The target, a MafI family immunity protein from Enterobacterales, had this sequence: MFAERIISFGRKLNGKLDQGLLDGALDYIKFNEEPLALEILCDHICEYDINVSQAEYDEVIELAKDMGFDINDAPYKHMKDLVI

The starting binder was an antibody Fv with these heavy-chain and light-chain variable domains: VH: EVQLVESGGGLVQPGKSLKLSCEASGFKLDYFRMHWVRQAPGRGLESVAYIRDSEKRIKYADAVKGRFTVSRDNAKNLLFLQMNILKSEDTAMYYCARLHPILDYWGQGTMVTVSS VL: DIQMTQSPSSLPASLGDRVTINCQASQDISRNINWYQQKPGKAPKLLIYYASRLADGVPSRFSGSGSGRDSSFTISSLESEDIGSYYCQQDRDYIVTFGPGTKLEIK

The predicted pose of the binder on its target:
């Protein structure tokens, strides 16, 4: 259900985020730990200063909301600072 | 330049408390998951605590659960480790660390010795 | 916590030798394993992340491999500056764990 959406978002980070970090975050989907996969992926975006488009930001925030995350918590609260 | 500077170590008796501090500079602490890692003299590395944000994203190693509390003050770029009910096996060099590939960075450590 | 074991615990070797250190996790960690070098009196330094990727500035004589529960770390030709202790570390979980370490010595 959420796995495909997380992978689709992750693919938009190809060429921006280190491939090892990207693959490492998406590995959590294989362990049936989709919430952790998204959380770690978004932690990487913040920690490695990865710029995102408004569309990419909107997509990941809606995904986080649909998965039950509080978008006022880290890492989601910091991601609006990275929109270009 | 990135720096992490630990302080607050020292000699303390078993059963007592000690609070360690880590001052971060050169990066926005608020953005980073952070770790406390310790190393007993002549021994290997042992993770102590993990903190992303406030209470919701804090984890402890089994050996310190219920005794240690990690916290952060992002406005002041400070990370803390409150150590209660200290035991001789807590004797170690304590590092604060940013354990992130490519961005990996460790402080110099602060020594805690628990002895009667 | 995920337990990590590491072998050998002590490794005497000669300059120019190919050196291999093995690590096992108590459960499947996929490729979420890192390798650290610690020289005496210094903080640890990251060498390898995500099983096989070199950290910035790390010489190409260092390499890593593995997936699942088993991983290994190799120095293709040992140099005198490589003396120290080596630790594997899982980061599949929020709380990371380290292997017990391998002390690499010139014999």
């Amino acid at each position: 259900m959420f796995a495909e959406r997380i992978i689709s978002f992750g693919r938009k980070l190809n060429g921006k985020l280190d491939q090892g970090l990207l693959d490492g975050a998406l590995d959590y989907i294989k362990f049936n730990e989709e919430p952790l996969a998204l959380e770690i992926l978004c932690d990487h975006i913040c920690e490695y200063d990865i710029n995102v488009s408004q569309a990419e930001y909107d997509e990941v925030i809606e995904l986080a909301k649909d998965m039950g995350f509080d978008i006022n918590d880290a890492p989601y609260k910091h991601m609006k600072d990275l929109v270009i | 330049e990135v720096q992490l500077v630990e302080s607050g170590g020292g000699l303390v008796q078993p059963g007592k408390s000690l609070k360690l501090s880590c001052e971060a500079s050169g990066f926005k602490l608020d953005y980073f998951r952070m770790h406390w890692v310790r190393q007993a003299p002549g021994r290997g590395l042992e993770s102590v605590a993990y903190i992303r944000d406030s209470e919701k994203r804090i984890k402890y190693a089994d050996a310190v659960k219920g005794r240690f509390t990690v916290s952060r003050d992002n406005a002041k770029n400070l990370l803390f480790l409150q150590m209660n009910i200290l035991k001789s096996e807590d004797t170690a060099m304590y590092y604060c660390a940013r354990l992130h590939p490519i961005l990996d960075y460790w402080g110099q450590g602060t020594m805690v010795t628990v002895s009667s | 916590d995920i337990q990590m074991t590491q072998s050998p615990s002590s490794l005497p070797a000669s300059l120019g030798d190919r050196v291999t250190i093995n690590c096992q996790a108590s459960q499947d960690i996929s490729r979420n394993i890192n390798w650290y070098q610690q020289k005496p009196g210094k903080a640890p330094k990251l060498l390898i992340y995500y099983a096989s990727r070199l950290a910035d500035g790390v010489p190409s004589r260092f390499s890593g491999s593995g997936s699942g529960r088993d991983s290994s770390f190799t120095i293709s030709s040992l140099e005198s500056e490589d003396i120290g202790s080596y630790y594997c570390q899982q980061d599949r979980d929020y709380i990371v764990t380290f292997g017990p370490g391998t002390k690499l010595e010139i014999k």

The site was mostly helical and rich in acidic residues, including target D18, D27, E33, E39, D43, E47, D73 and D81. Among them lay the nonpolar or aromatic side chains of target L21, Y28, F31, Y48 and H78. Residues are numbered sequentially along each chain, without an antibody numbering scheme.

All structures and binding effects described here were computed and would need confirmation by experiment. Each step mutated the template, meaning the best design up to that point, and was judged against it.

## Step 1: heavy-chain Y31L/R33Y

In CDR-H1, Y31 rested against target C46 and H78 and hydrogen-bonded to D81, while R33 formed salt bridges with target D43 and E47. With Y31L/R33Y, recognition of the target was predicted to deteriorate sharply, and the template was kept. The variant could not be placed reliably on the target. Losing the tyrosine's hydrogen bond or the arginine's charge could have been responsible, but their effects were not separated.

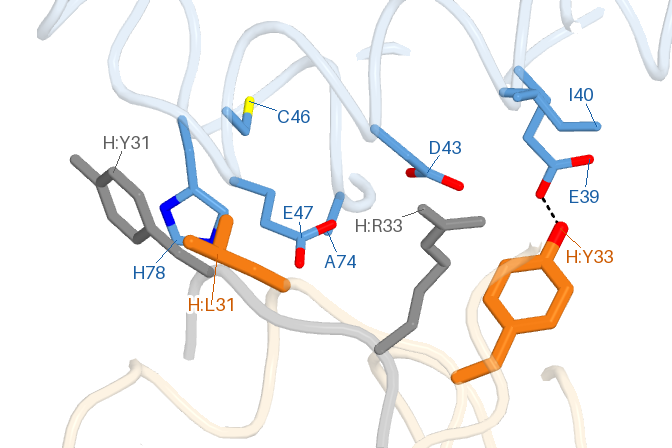
Heavy-chain Y31L/R33Y, with old side chains in gray, new ones in orange and target residues, including D43, C46, E47 and H78, in blue. Dashes in these pictures mark polar contacts in a single prediction; a bond that most other predictions lack is treated as absent in the text.

## Step 2: heavy-chain H100T

H100, in CDR-H3, lay against target E47 and hydrogen-bonded to it. Where H100T was made, predicted affinity climbed, and the variant became the template. The threonine gave up that hydrogen bond but touched both target E47 and Y48, and heavy-chain R52 gained a salt bridge to target E39. The smaller, branched side chain may have let the loops settle more closely on the site.

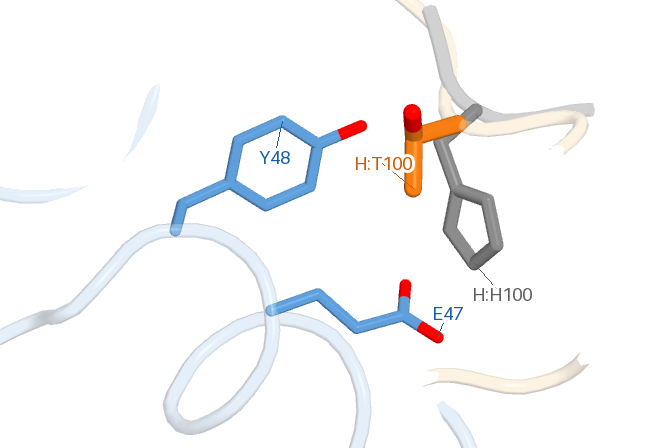
Heavy-chain H100T beside target E47 and Y48.

## Step 3: heavy-chain Y31A

This mutation removed the CDR-H1 side chain that met target C46, H78 and D81. Following Y31A, the binder was expected to bind much less tightly, so the tyrosine stayed. Alanine only grazed target E47 and H78, and other contacts went too, including the salt bridge from heavy-chain K56 to target D73. A methyl group presumably could replace neither the ring's broad surface nor its hydrogen-bonding hydroxyl.

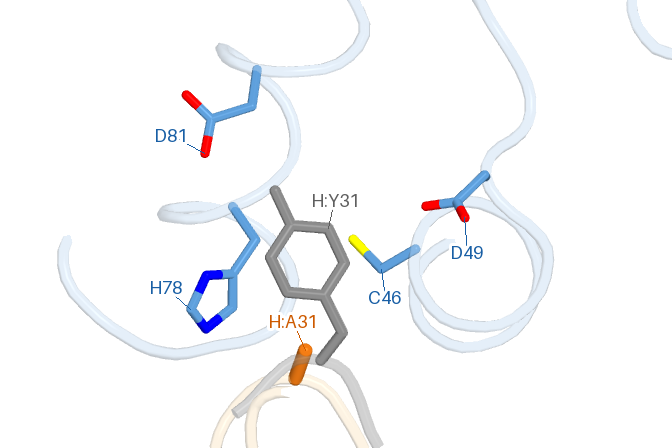
Heavy-chain Y31A with target C46, D49, H78 and D81.

## Step 4: light-chain R92D

In CDR-L3, R92 formed a salt bridge with target E33, leaned on F31 and hydrogen-bonded to Y28 through the backbone. Relative to the template, R92D lowered computed affinity greatly and was dropped. Aspartate engaged only target Y28, and heavy-chain R52 lost its salt bridge to target E39. The position probably needed arginine's length to reach target F31 and its charge to pair with E33.

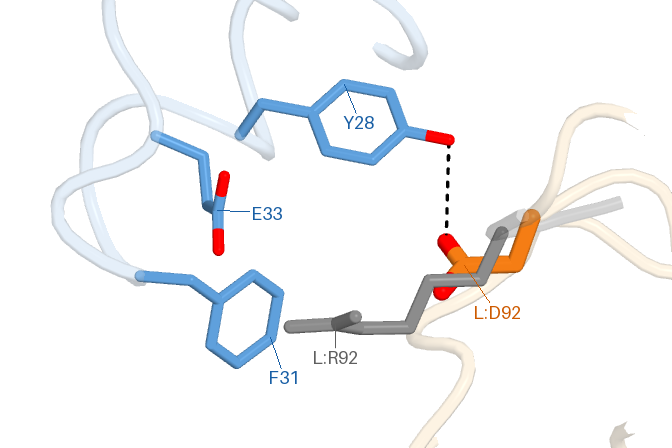
Light-chain R92D with target Y28, F31 and E33.

## Step 5: heavy-chain F32Y

F32Y added a hydroxyl to a CDR-H1 ring that sat against target E47. The variant was predicted to perform far worse than the template and was set aside. Tyrosine still met target E47, but packing was lost between heavy-chain D30, Y31 and T100 and target H78, C46 and Y48, respectively. The hydroxyl may have nudged the surrounding loops, although these changes hardly explained so large a penalty.

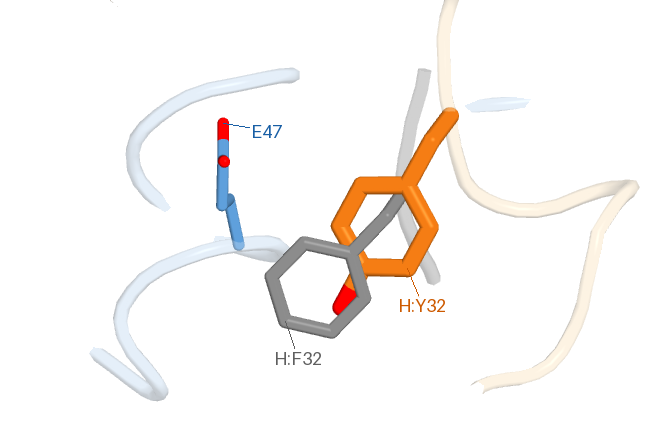
Heavy-chain F32Y next to target E47.

## Step 6: light-chain D28L/Y49K

D28, in CDR-L1, only brushed target F31, while framework Y49 lay against target D18 and hydrogen-bonded to it. With D28L/Y49K, modelled recognition deteriorated severely, and neither mutation was kept. No dependable binding arrangement emerged, so contacts could not reveal the cause. A lysine near an aspartate might seem attractive, but a flexible chain need not put its charge where a rigid ring held its hydroxyl.

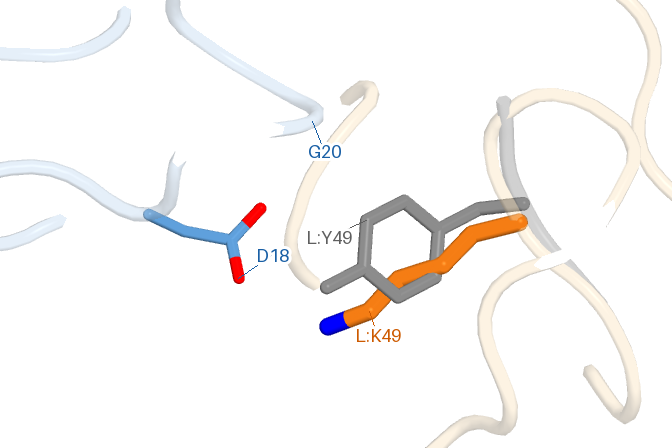
Light-chain Y49K near target D18 and G20, with the variant overlaid on the template's pose.

## Step 7: heavy-chain I102S

I102, in CDR-H3, nestled among target D18, L21 and Y48. Where I102S was made, predicted affinity slipped, and isoleucine was retained. Serine hydrogen-bonded to target Y48 but lost the packing, while light-chain Y49 picked up contact with target L21. The new polar bond apparently did not repay the loss of nonpolar surface.

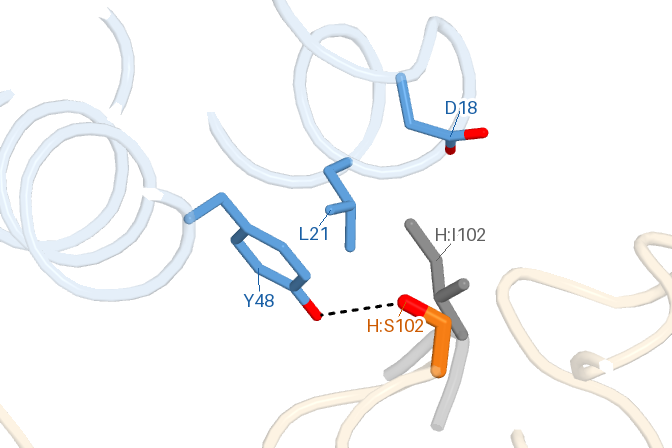
Heavy-chain I102S with target D18, L21 and Y48.

## Step 8: heavy-chain F32H/I102Y

This step changed both F32, which adjoined target E47, and I102, which contacted target D18, L21 and Y48. Following F32H/I102Y, the binder was expected to bind far less tightly, and the template stood. Histidine kept the contact with target E47, but tyrosine merely skimmed Y48. A flat ring may have fitted poorly where branched isoleucine had sat, though the histidine could also have contributed.

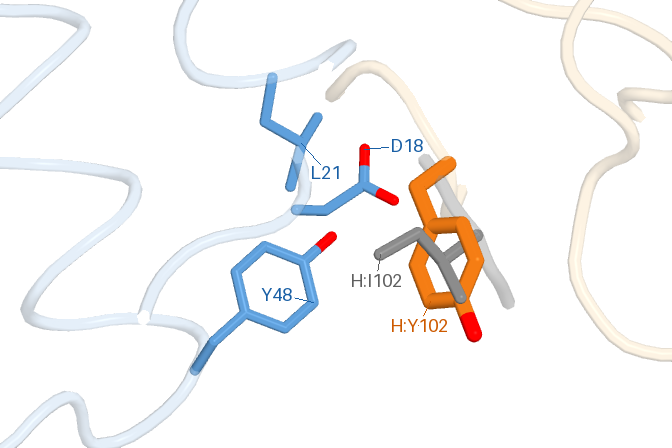
Heavy-chain I102Y with target D18, L21 and Y48.

## Step 9: heavy-chain I102R

I102R put a positive charge where isoleucine had touched target D18, L21 and Y48. Relative to the template, computed affinity was lowered, and the mutation was discarded. Arginine made only glancing contact with those residues and no salt bridge to D18. Light-chain Y49 again reached target L21, while heavy-chain T100 lost its packing against target Y48. A snug nonpolar fit seemed to matter more here than charge.

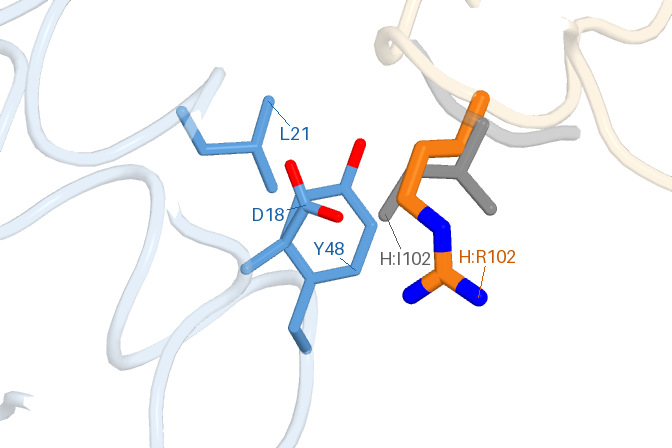
Heavy-chain I102R with target D18, L21 and Y48.

## Step 10: heavy-chain Y31E/R57D

Y31 contacted target C46, H78 and D81, and R57, in CDR-H2, formed a salt bridge with target E39. The Y31E/R57D variant was predicted to perform far worse than the template and went no further. The antibody adopted a different pose, with E31 making a backbone hydrogen bond to target K30 and D57 just reaching target G20. The acidic site may have repelled the added carboxylates, although losing the tyrosine alone had already been costly.

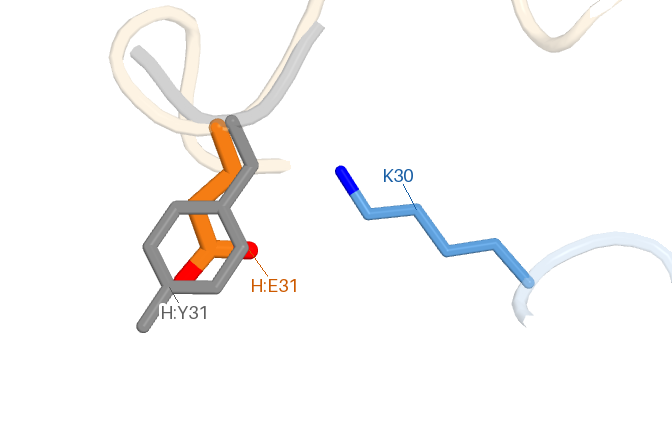
Heavy-chain Y31E near target K30, with the template overlaid on the variant's pose.

## Step 11: heavy-chain D53H/P101G

D53, in CDR-H2, touched target A74 and hydrogen-bonded to H78. P101, in CDR-H3, rested on target L21 and made a backbone hydrogen bond to Y48. With D53H/P101G, recognition was predicted to improve, and both mutations joined H100T in the template.

Histidine lay against target A74 and P75. Glycine made little contact itself, but its neighbours T100 and I102 gained hydrogen bonds to target Y48, while CDR-H1 gave up some contact with target C46, E47 and H78. Glycine's flexibility may have let CDR-H3 adjust, and removing an aspartate may have suited the acidic surface. Neither mutation was tested alone.

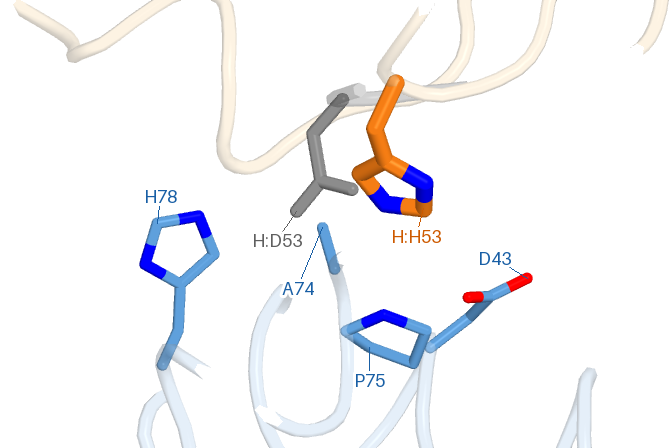
Heavy-chain D53H with target D43, A74, P75 and H78.

## Step 12: heavy-chain E55G/I102A

E55, in CDR-H2, had no lasting target contact, whereas I102 touched target D18, L21 and Y48. Where E55G/I102A was made, modelled affinity fell, leaving the template unchanged. Neither new residue engaged the target consistently. Heavy-chain T100 and L103 lost backbone hydrogen bonds to target Y48, although heavy-chain S54 gained a hydrogen bond to target D73. Lost isoleucine packing was the likelier cause, given steps 7 and 9, but the glycine could not be excluded.

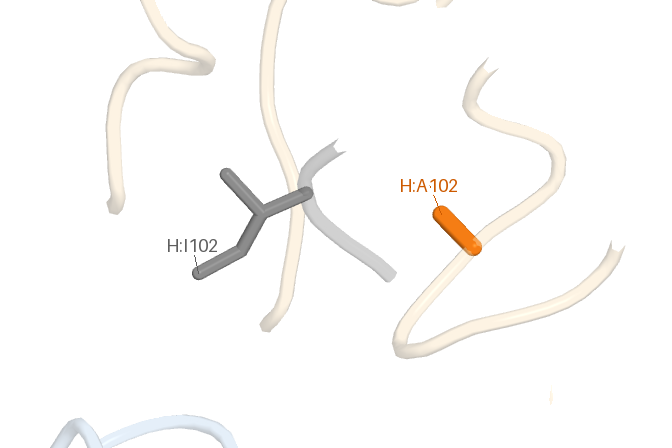
Heavy-chain I102A, with the template overlaid on the variant's pose and no target residue near enough to draw.

## Step 13: heavy-chain R33L/R57G

R33 paired with target D43 and E47, and R57 with target E39. Following R33L/R57G, the binder was expected to bind far more weakly, so both arginines stayed. The variant's position on the target was too uncertain to assign contacts. Removing positive charges from opposite this row of carboxylates probably took away a main anchor, though each arginine's share was unresolved.

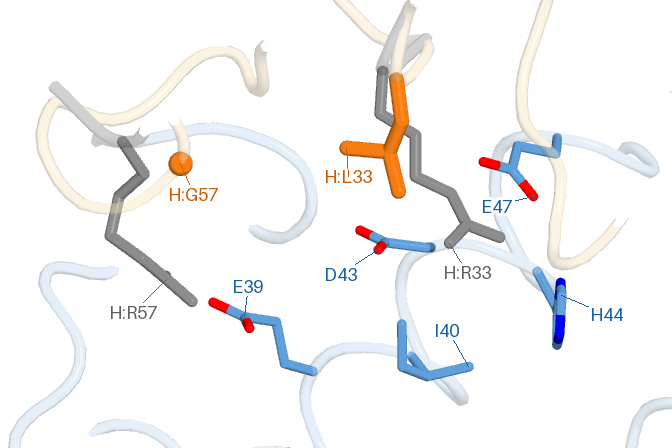
Heavy-chain R33L/R57G overlaid on the template's pose, near target E39, D43 and E47.

## Step 14: heavy-chain K56R/G101E

K56, in CDR-H2, formed a salt bridge with target D73, and G101 lightly touched target L21 and Y48. Relative to the template, K56R/G101E lowered predicted affinity steeply and was not adopted. Yet arginine bridged to both target D70 and D73, and glutamate lay against L21, so the contacts did not readily explain the result. Possibly glutamate was costly to strip of water beside a leucine, or it restricted the loop.

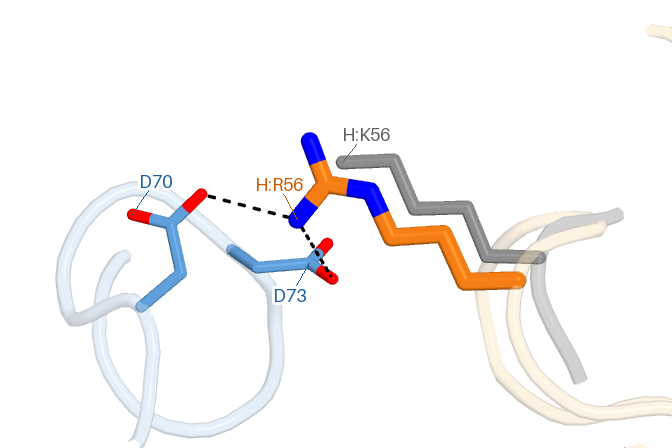
Heavy-chain K56R with target D70 and D73.

## Step 15: heavy-chain S54D

S54, in CDR-H2, made no persistent contact with the target. The S54D variant was computed to perform far worse than the template, and serine remained. The new carboxylate sat close to target D73, and heavy-chain R52 lost its salt bridge to target E39. Repulsion between like charges was the likely cause, suggesting that even a position without contacts can be constrained by its surroundings.

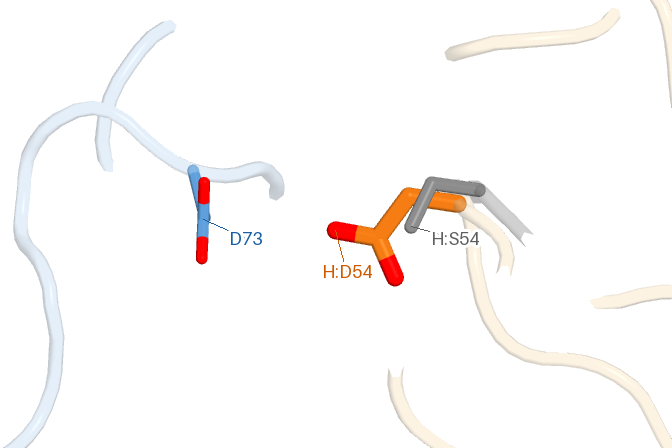
Heavy-chain S54D near target D73.

## Step 16: heavy-chain R57E

R57E reversed the charge of a CDR-H2 residue paired with target E39. With this mutation, recognition was predicted to deteriorate greatly, and arginine was kept. Glutamate found no stable partner, and light-chain Y94 lost its contacts with target L36 and E39, although heavy-chain Y31 regained target C46. Replacing attraction with repulsion probably loosened this part of the interface for both chains.

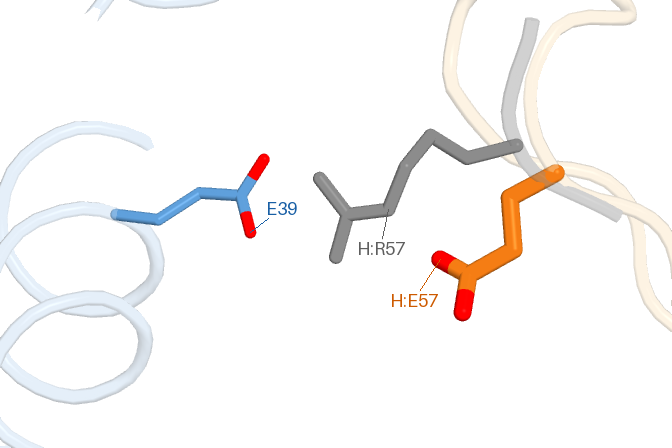
Heavy-chain R57E with target E39.

## Step 17: heavy-chain D30Y/R33N

In CDR-H1, D30 made a backbone hydrogen bond to target H78, and R33 bridged target D43 and E47. Where D30Y/R33N was made, predicted affinity dropped sharply, and the template was retained. Tyrosine rested on target H78, and both asparagine and heavy-chain H53 hydrogen-bonded to target D43, but heavy-chain Y31 lost its bond to target D81. Hydrogen bonds were plausibly a poor substitute for the salt bridges, though D30Y may have added to the loss.

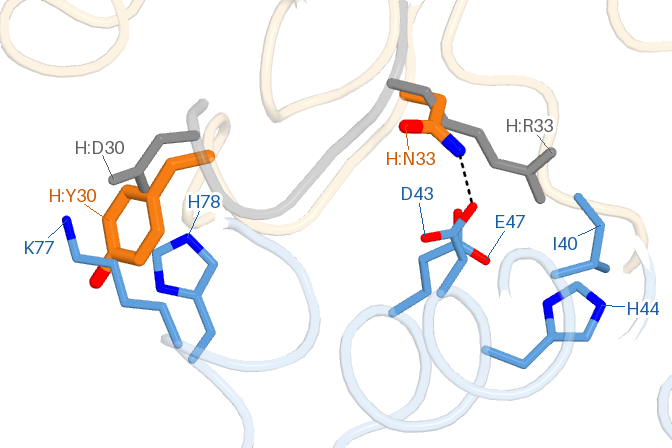
Heavy-chain D30Y/R33N with target residues including D43, E47 and H78.

## The final design

The best design came from step 11 and carried heavy-chain D53H/H100T/P101G, with the light chain unchanged. It was predicted to bind far better than the starting antibody, through a confidently modelled interface.

Its sequence was: VH: EVQLVESGGGLVQPGKSLKLSCEASGFKLDYFRMHWVRQAPGRGLESVAYIRHSEKRIKYADAVKGRFTVSRDNAKNLLFLQMNILKSEDTAMYYCARLTGILDYWGQGTMVTVSS VL: DIQMTQSPSSLPASLGDRVTINCQASQDISRNINWYQQKPGKAPKLLIYYASRLADGVPSRFSGSGSGRDSSFTISSLESEDIGSYYCQQDRDYIVTFGPGTKLEIK

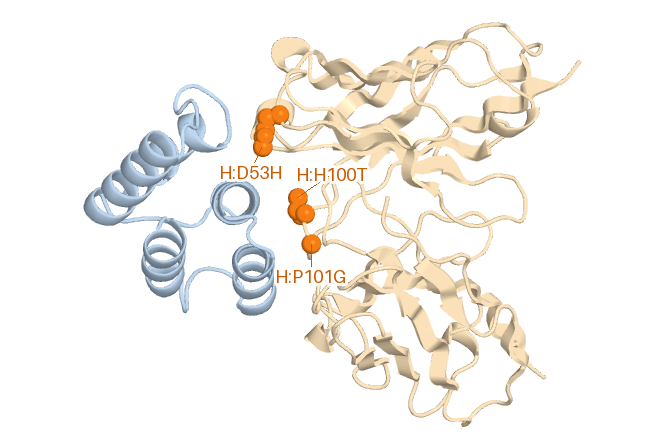
The whole final complex, with the target in pale blue, the binder in pale orange and side chains that differ from the start as orange spheres.

## What this target wants from a binder

The predictions favored positive side chains opposite the target's carboxylates: heavy-chain R33, R52 and R57 along target E39, D43 and E47, heavy-chain K56 at target D73, and light-chain R92 at target E33. Single charge reversals supported R57 and R92 most directly. Every variant lacking R33 also fared far worse, but each carried a second mutation.

Elsewhere they favored particular shapes. In the heavy chain, these were tyrosine at 31 for target H78 and D81, phenylalanine at 32 beside target E47, and isoleucine at 102 against target L21 and Y48. Threonine was preferred to histidine at 100, and histidine at 53 with glycine at 101 was favored as a pair. Light-chain D28 and Y49, tested only together, were better left in place.

The predictions argued against adding negative charge, even at a non-contacting position such as heavy-chain 54, and against trimming side chains that already fitted. They also warned against assuming that a conservative mutation such as heavy-chain F32Y is harmless, or that more contacts must raise predicted affinity.